The target is a GntR family transcriptional regulator from Rhodobacterales.

Target sequence: MEEDFGKLPVTEVVTRRIQEMIRSGEFPPDAKLPSQRILSERLGVSRASLREALLTLETLGLIRTLPARGTFVTGERTRAPKAGQNWRHDARYSITEVFQTRLVIESEMCRLAAPVMTDVQLAALEAAARTFEQAWRKGDLLAHVEADLDFHSQIADACPNGMLRMFYRSIHDVLTESQRVPIPNTEVSRMEASISEHHAILAALRARNGAMAALTMRTHISNTASIAGALLVEDSEADGP

Starting minibinder sequence: MTEEEKEKQRKILREYIETVQKVMANLEAKAKRSPSGRFSPGDRIDYKALSEGLAELLQELADL

Structure prediction before any mutation:
Amino acid sequence: MEEDFGKLPVTEVVTRRIQEMIRSGEFPPDAKLPSQRILSERLGVSRASLREALLTLETLGLIRTLPARGTFVTGERTRAPKAGQNWRHDARYSITEVFQTRLVIESEMCRLAAPVMTDVQLAALEAAARTFEQAWRKGDLLAHVEADLDFHSQIADACPNGMLRMFYRSIHDVLTESQRVPIPNTEVSRMEASISEHHAILAALRARNGAMAALTMRTHISNTASIAGALLVEDSEADGP
Amino acid sequence: MTEEEKEKQRKILREYIETVQKVMANLEAKAKRSPSGRFSPGDRIDYKALSEGLAELLQELADL
């Protein structure tokens, strides 16, 4: 049986290691990274694991791969891809379809969780909201997205509807990516709003107010969708000729 | 309900009211930054619903 310690930790560890090399200035802004062969040898990992790590870092806007030129740390000369241009699941679902699904499912899961979340679960949710803010302030985008996913997943896990929990878990990879995609376009004011939105959701859940929990979650997902380049049904133009 | 329980609830409601007010203020700022200076249709619906929820929270606090 797998001691899956190496598989899951390897890709995640490599991703964090490279993020730290960028944050520390070992790879400064606009610097070209070593080739994938050299970097995989240096880090002691397979090229497949490194490729997955680099794709994640590019989605987050920390690096940019330029065809025929190599992979660069983003900076003044090498800009991160725009939201919508960094969505990697287009073969299956558009970013808009993912956010439409999140809007429907997560707001309802939040409504259903409100009357049943325990004080222990609410304390853990508050910790995720605080980690979300703290990781962003430190420039730790991996921890920031992980805390965001953790916040949403804890609410989903508390939902008493087992079919909704199953749906949420079945699309975990797509949900994870949808939380990375907005990051390159998320300015300070949007991030401050996002932090406030997490706390409003938490407050509604603490108050056992299902309607407000759903509403604050819907507002949060809708605002994030705009930054991710998703066009929600309510935000598109009229039915039009 | 004991006075201790009421005070705990008042604190929870005040924090809740503050978070709703912040979300509403952020929607207002988003509207002012937009080309039209107005809420999008979806944001207008959300803002109205948040405003109605806020009024209920303020009433609940006053009743404690």

All structures and outcomes here were predicted by computer, and none was measured.

The first mutant changed binder Ile12 to Met, Tyr16 to Phe and Leu50 to Lys. Ile12 had no stable contact, Tyr16 lay against target Ala203, Ala204, Ala207 and Met212, and Leu50 against target Leu215. The mutant was predicted to fall far short of the starting design, which remained the template. It could not be placed reliably, perhaps because lysine put a charge against a nonpolar surface.

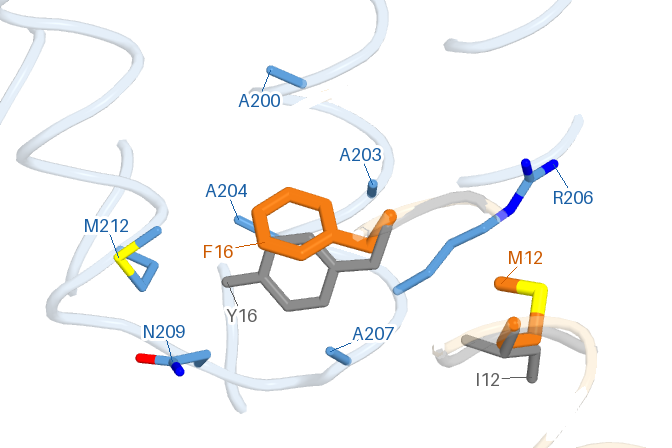
Tyr16 to Phe and Ile12 to Met, overlaid on the template's pose near target Ala203, Ala207 and Met212, with old side chains gray, new ones orange and target residues blue. Only one of the repeated predictions is pictured each time, with dashes for its possible hydrogen bonds; the text counts only contacts that most of the models share.

Next came Lys11 to Glu, Ile45 to Val and Leu50 to Phe. Only Leu50 had a steady partner, target Leu215. Predicted affinity improved greatly, and this mutant became the template. Phe50 reached target Met212, Leu215, Thr216 and Thr219, while Glu11 and Val45 made no lasting contact. The ring's broader packing is the likeliest explanation, though it was not tested alone.

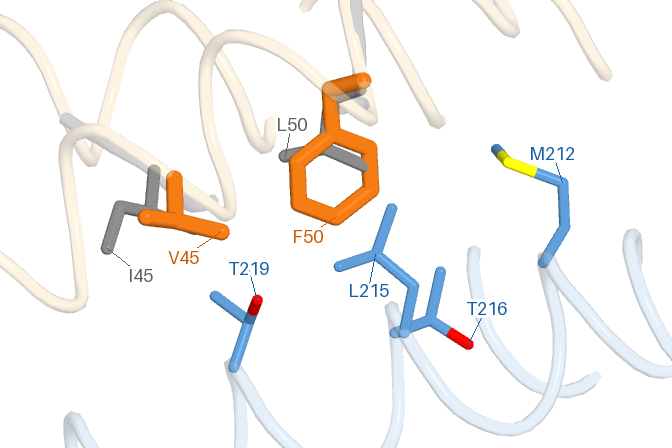
Leu50 to Phe and Ile45 to Val, with target Met212, Leu215, Thr216 and Thr219.

Val20 to Pro, Asn26 to Gln and Phe50 to Val altered residues touching target Met212, Ala193 and the patch around Leu215, respectively. Modelled binding went down sharply, and no dependable arrangement emerged. Proline may have disrupted the binder's first helix, and valine probably covered less of the patch.

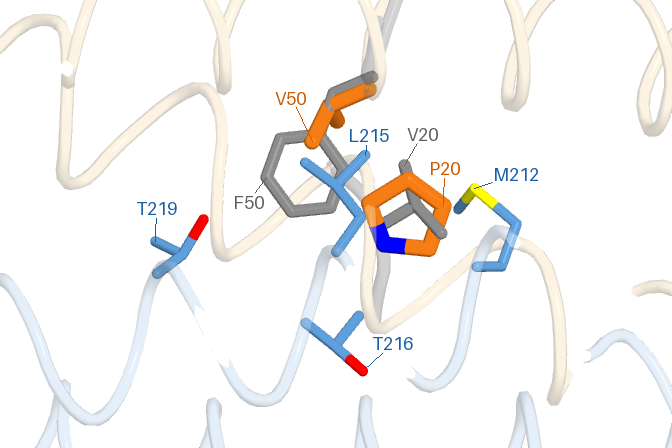
Phe50 to Val and Val20 to Pro, overlaid on the template's pose near target Met212 and Leu215.

Thr19 to Ser came with Pro41 to Glu and Asp43 to Gln. Thr19 had rested on target His199 and Ala200, Pro41 on target Glu234, and Asp43 had grazed target Ser222. The mutant underperformed the template in the prediction. Ser19 kept only Ala200, and the other two had no steady partners, suggesting that small packing losses added up.

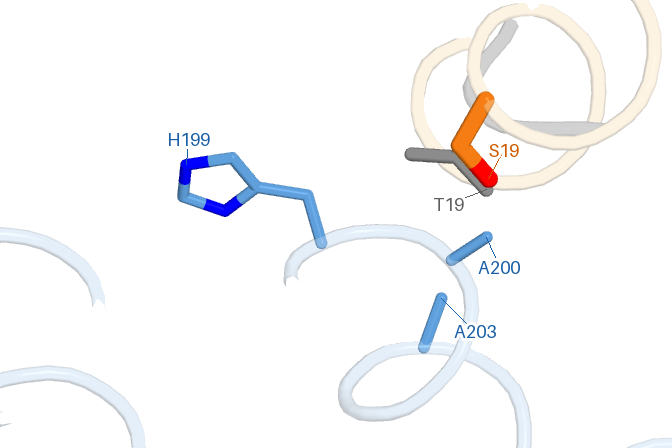
Thr19 to Ser, with target His199, Ala200 and Ala203.

Another mutant combined Val23 to Glu, Ser40 to Gln and Pro41 to Ala. Val23 had packed against target Glu197, while Pro41 and, faintly, Ser40 touched target Glu234. Computed affinity declined. The binder sat differently, with Glu23 against target Leu215 and positions 40 and 41 disengaged. Repulsion between Glu23 and target Glu197 may have driven the shift.

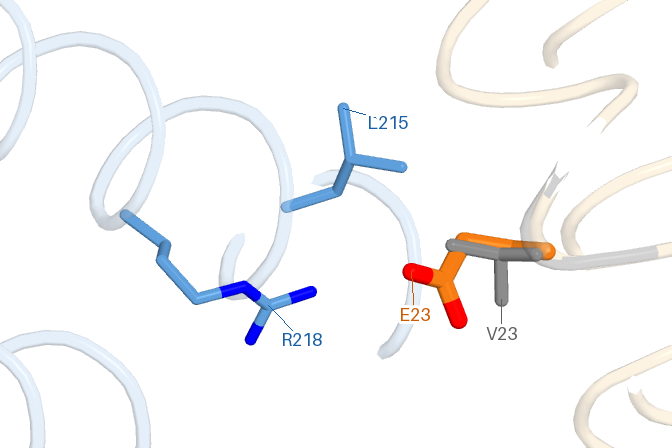
Val23 to Glu near target Leu215 and Arg218, with the old binder overlaid on the new pose.

Val23 to His altered the same contact with target Glu197 by itself. Predicted binding dropped steeply, leaving the binder's position uncertain. The site probably suits a compact, nonpolar side chain better than a polar ring.

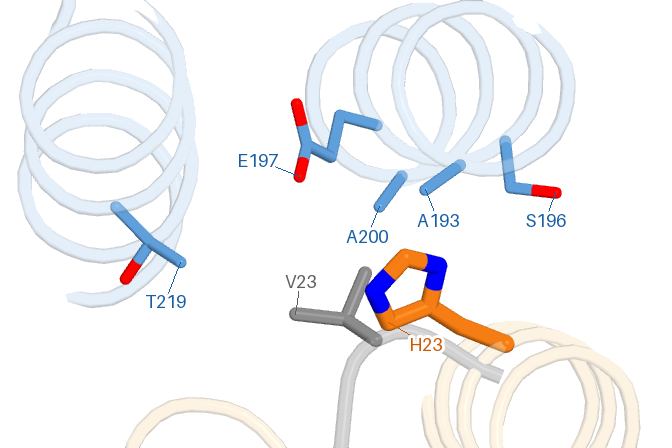
Val23 to His, with target Ser196, Glu197 and Ala200.

Thr19 to Tyr, Val20 to Met and Asp43 to Asn followed. Thr19 had met target His199 and Ala200, Val20 target Met212, and Asp43 had brushed target Ser222. The mutant was predicted to perform far below the template and had no reliable placement. Larger side chains at 19 and 20 may have crowded the interface.

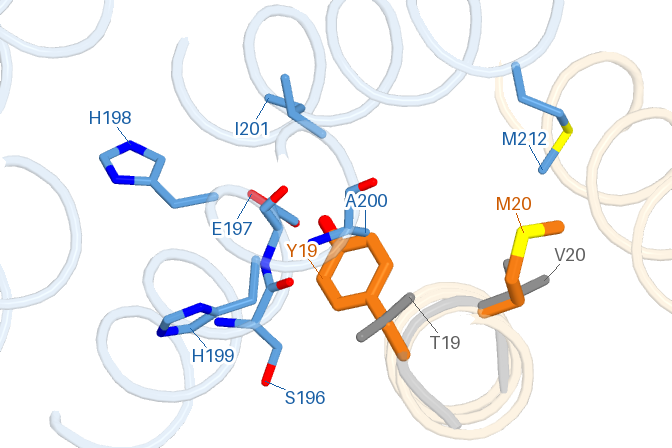
Thr19 to Tyr and Val20 to Met, overlaid on the template's pose near target His199, Ala200 and Met212.

Tyr16 to Trp enlarged the ring lying on target Ala203, Ala204 and Ala207. Expected affinity declined greatly, and the complex was poorly defined. Alanines let a neighbouring helix approach closely, so tryptophan was probably too bulky.

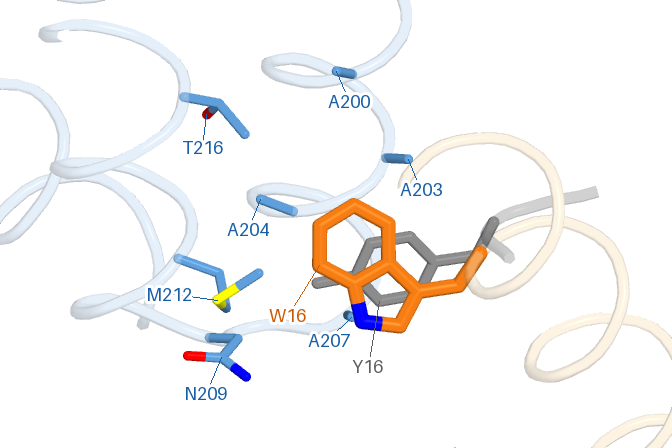
Tyr16 to Trp, with target Ala203, Ala204, Ala207 and Met212.

Val23 to Asp, Leu27 to His and Phe50 to Asn replaced residues touching target Glu197, Thr219 and the Leu215 patch, respectively. Modelled binding fell heavily, with no convincing arrangement. All three exchanged nonpolar side chains for polar ones, which were probably costlier to bury.

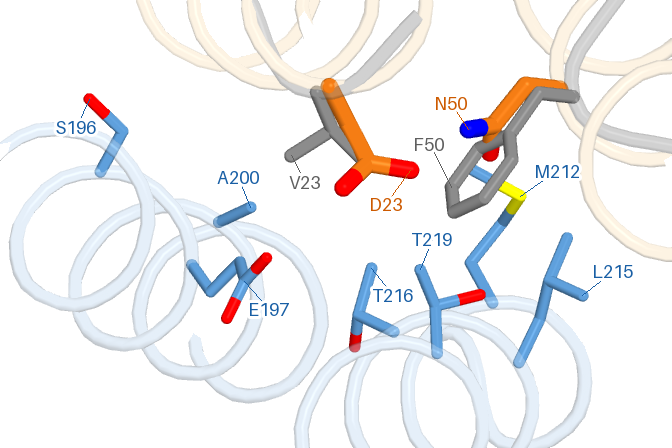
Phe50 to Asn and Val23 to Asp, overlaid on the template's pose near target Glu197, Leu215 and Thr219.

Val20 to Phe was a single change opposite target Met212. The binder was predicted to trail the template by a wide margin and could not be positioned with confidence. A space that fitted valine seemingly lacked room for a ring.

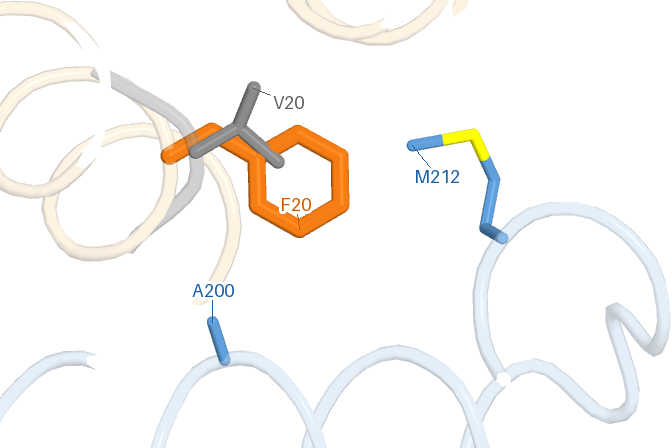
Val20 to Phe, with target Ala200 and Met212.

Lys22 to Gln, Lys30 to His and Asp46 to Leu came together. Lys22 had touched target Ser196, Lys30 had hydrogen-bonded to target Asn223, and Asp46 had lain against target Leu215 while forming a salt bridge with target Arg218. Computed affinity declined sharply, and no trustworthy complex formed. Losing the polar pairings is a plausible cause, but the changes could not be separated.

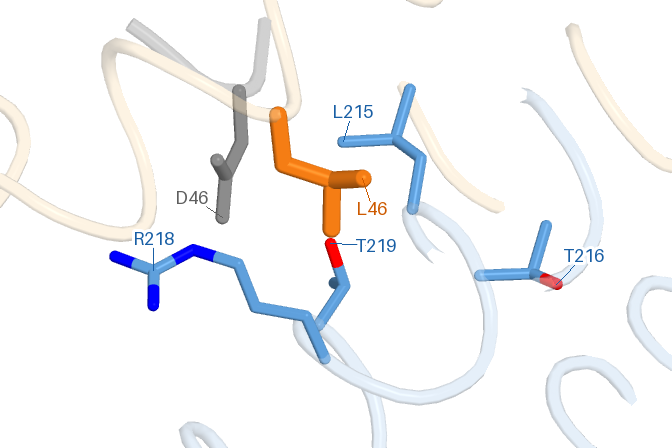
Asp46 to Leu, overlaid on the template's pose near target Leu215, Arg218 and Thr219.

Tyr16 to Phe, Pro41 to Ser and Phe50 to Ser altered contacts with the target's alanine cluster, Glu234 and Leu215 patch, respectively. Predicted binding went far down, with the placement unresolved. Removing the ring at 50 could account for this, so the effect of Phe16 remained unknown.

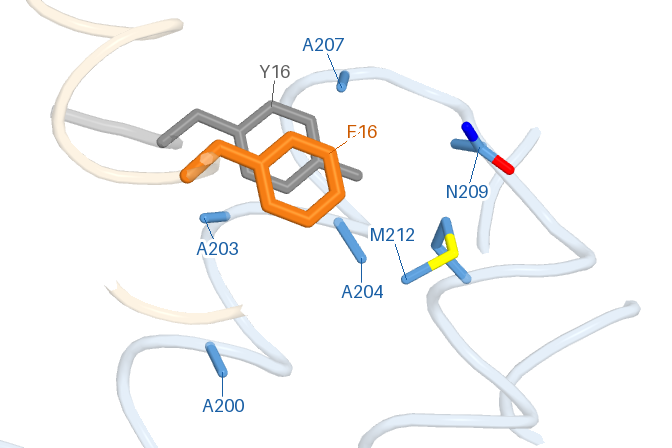
Tyr16 to Phe, with target Ala203, Ala204 and Ala207.

Asp43 to Glu lengthened a side chain that had only skimmed target Ser222. The mutant was predicted to perform about like the template and was not kept. Glu43 had no steady partner, although binder Lys30 gained a hydrogen bond to target Ser226. Position 43 appeared to be peripheral.

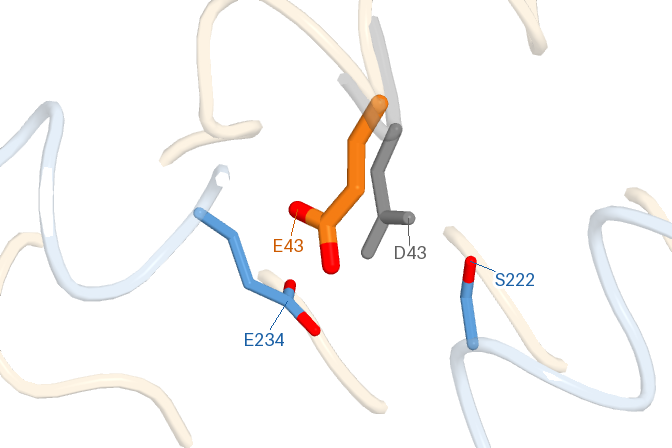
Asp43 to Glu, with target Ser222 and Glu234.

Lys30 to Arg replaced the hydrogen-bond partner of target Asn223. Modelled affinity declined greatly, and the binder found no reliable seat. Since the charge was unchanged, the shape of the side chain's tip may matter, though the contacts do not explain so large a loss.

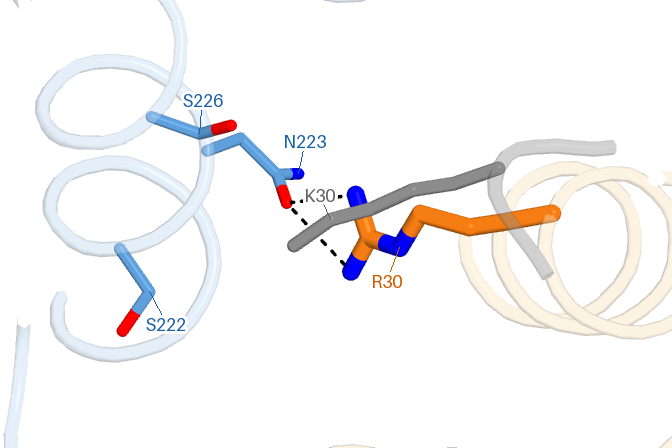
Lys30 to Arg, with target Ser222, Asn223 and Ser226.

Ala49 to Lys changed a residue resting on target Leu215. Predicted binding went up, and this mutant became the template. Lys49 still touched only Leu215. Its longer hydrocarbon stem may have covered that leucine better, but no new partner explained the gain.

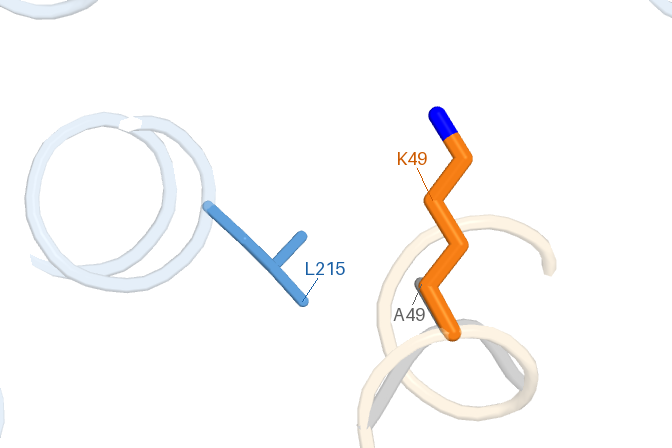
Ala49 to Lys, with target Leu215.

The next mutant carried Val20 to Met, Asn26 to Thr and Asp46 to Trp. Val20 had touched target Met212, Asn26 target Ala193, and Asp46 both target Leu215 and its salt-bridge partner, Arg218. In the prediction, it greatly underperformed the template and had no well-defined position. Added bulk and the loss of an acid beside Arg218 may both have contributed.

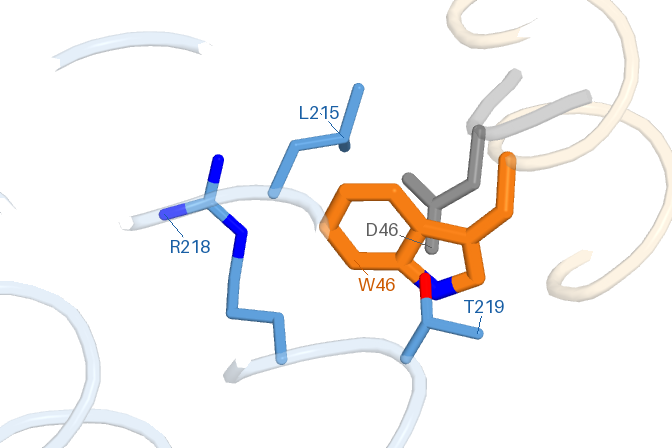
Asp46 to Trp, with target Leu215, Arg218 and Thr219.

Tyr16 to Leu, Asp46 to His and Lys49 to Glu altered residues touching the target's alanine cluster, Leu215 with Arg218, and Leu215 alone, respectively. Computed affinity improved, and the changes were kept. Leu16 packed against target Ala203, Ala204 and Met212, and His46 against target Arg218 and Thr219. Glu49 stayed on Leu215 and took over the salt bridge to Arg218. Elsewhere, binder Ile12 reached target Ala207 and binder Glu15 formed a salt bridge with target Arg206, while binder Lys22 lost target Ser196. The smaller leucine may have let the first helix settle closer while Glu49 compensated for the acid removed at 46, but no single change can be credited.

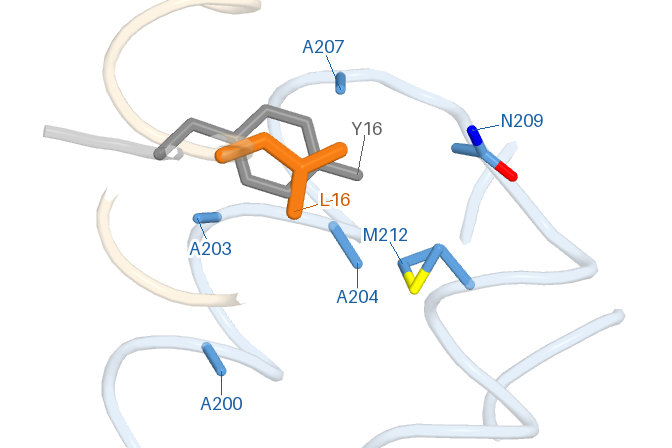
Tyr16 to Leu, with target Ala203, Ala204, Ala207 and Met212.

This mutant was the best overall, with a confidently modelled interface and far better predicted binding than the start. It carried Lys11 to Glu, Tyr16 to Leu, Ile45 to Val, Asp46 to His, Ala49 to Glu and Leu50 to Phe.

Final sequence: MTEEEKEKQREILRELIETVQKVMANLEAKAKRSPSGRFSPGDRVHYKEFSEGLAELLQELADL

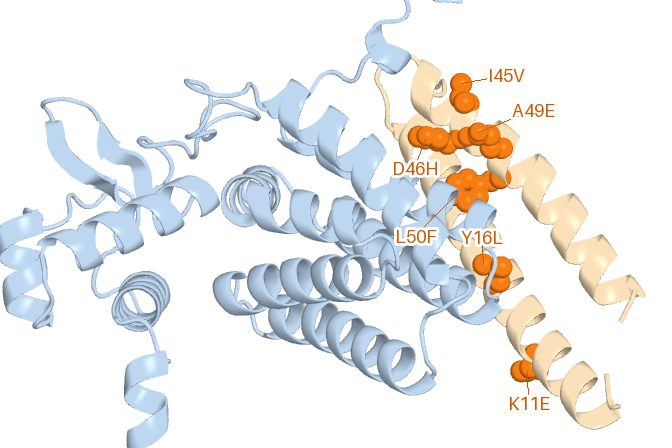
The final complex, with the target pale blue, the binder pale orange and side chains that differ from the start as orange spheres.

The predictions favor a binder that lays two helices against this target. On the first, they favor modestly sized side chains: leucine at 16 on target Ala203, Ala204 and Met212, threonine at 19 on target His199 and Ala200, and valines at 20 and 23 against target Met212 and Glu197. Binder Ile12, Asn26 and Leu27 extend the packing, while Glu15 and Lys30 pair with target Arg206 and Asn223. On the second helix, they favor phenylalanine at 50 across the target's Leu215 patch and an acid within reach of target Arg218, supplied in the best design by Glu49 alongside His46.

The predictions most clearly disfavor tryptophan at 16, phenylalanine at 20, histidine at 23 and arginine at 30, each tested alone. Less directly, they argue against small or polar residues at 50, acids at 23, proline within the first helix, and leaving target Arg218 without an acidic partner.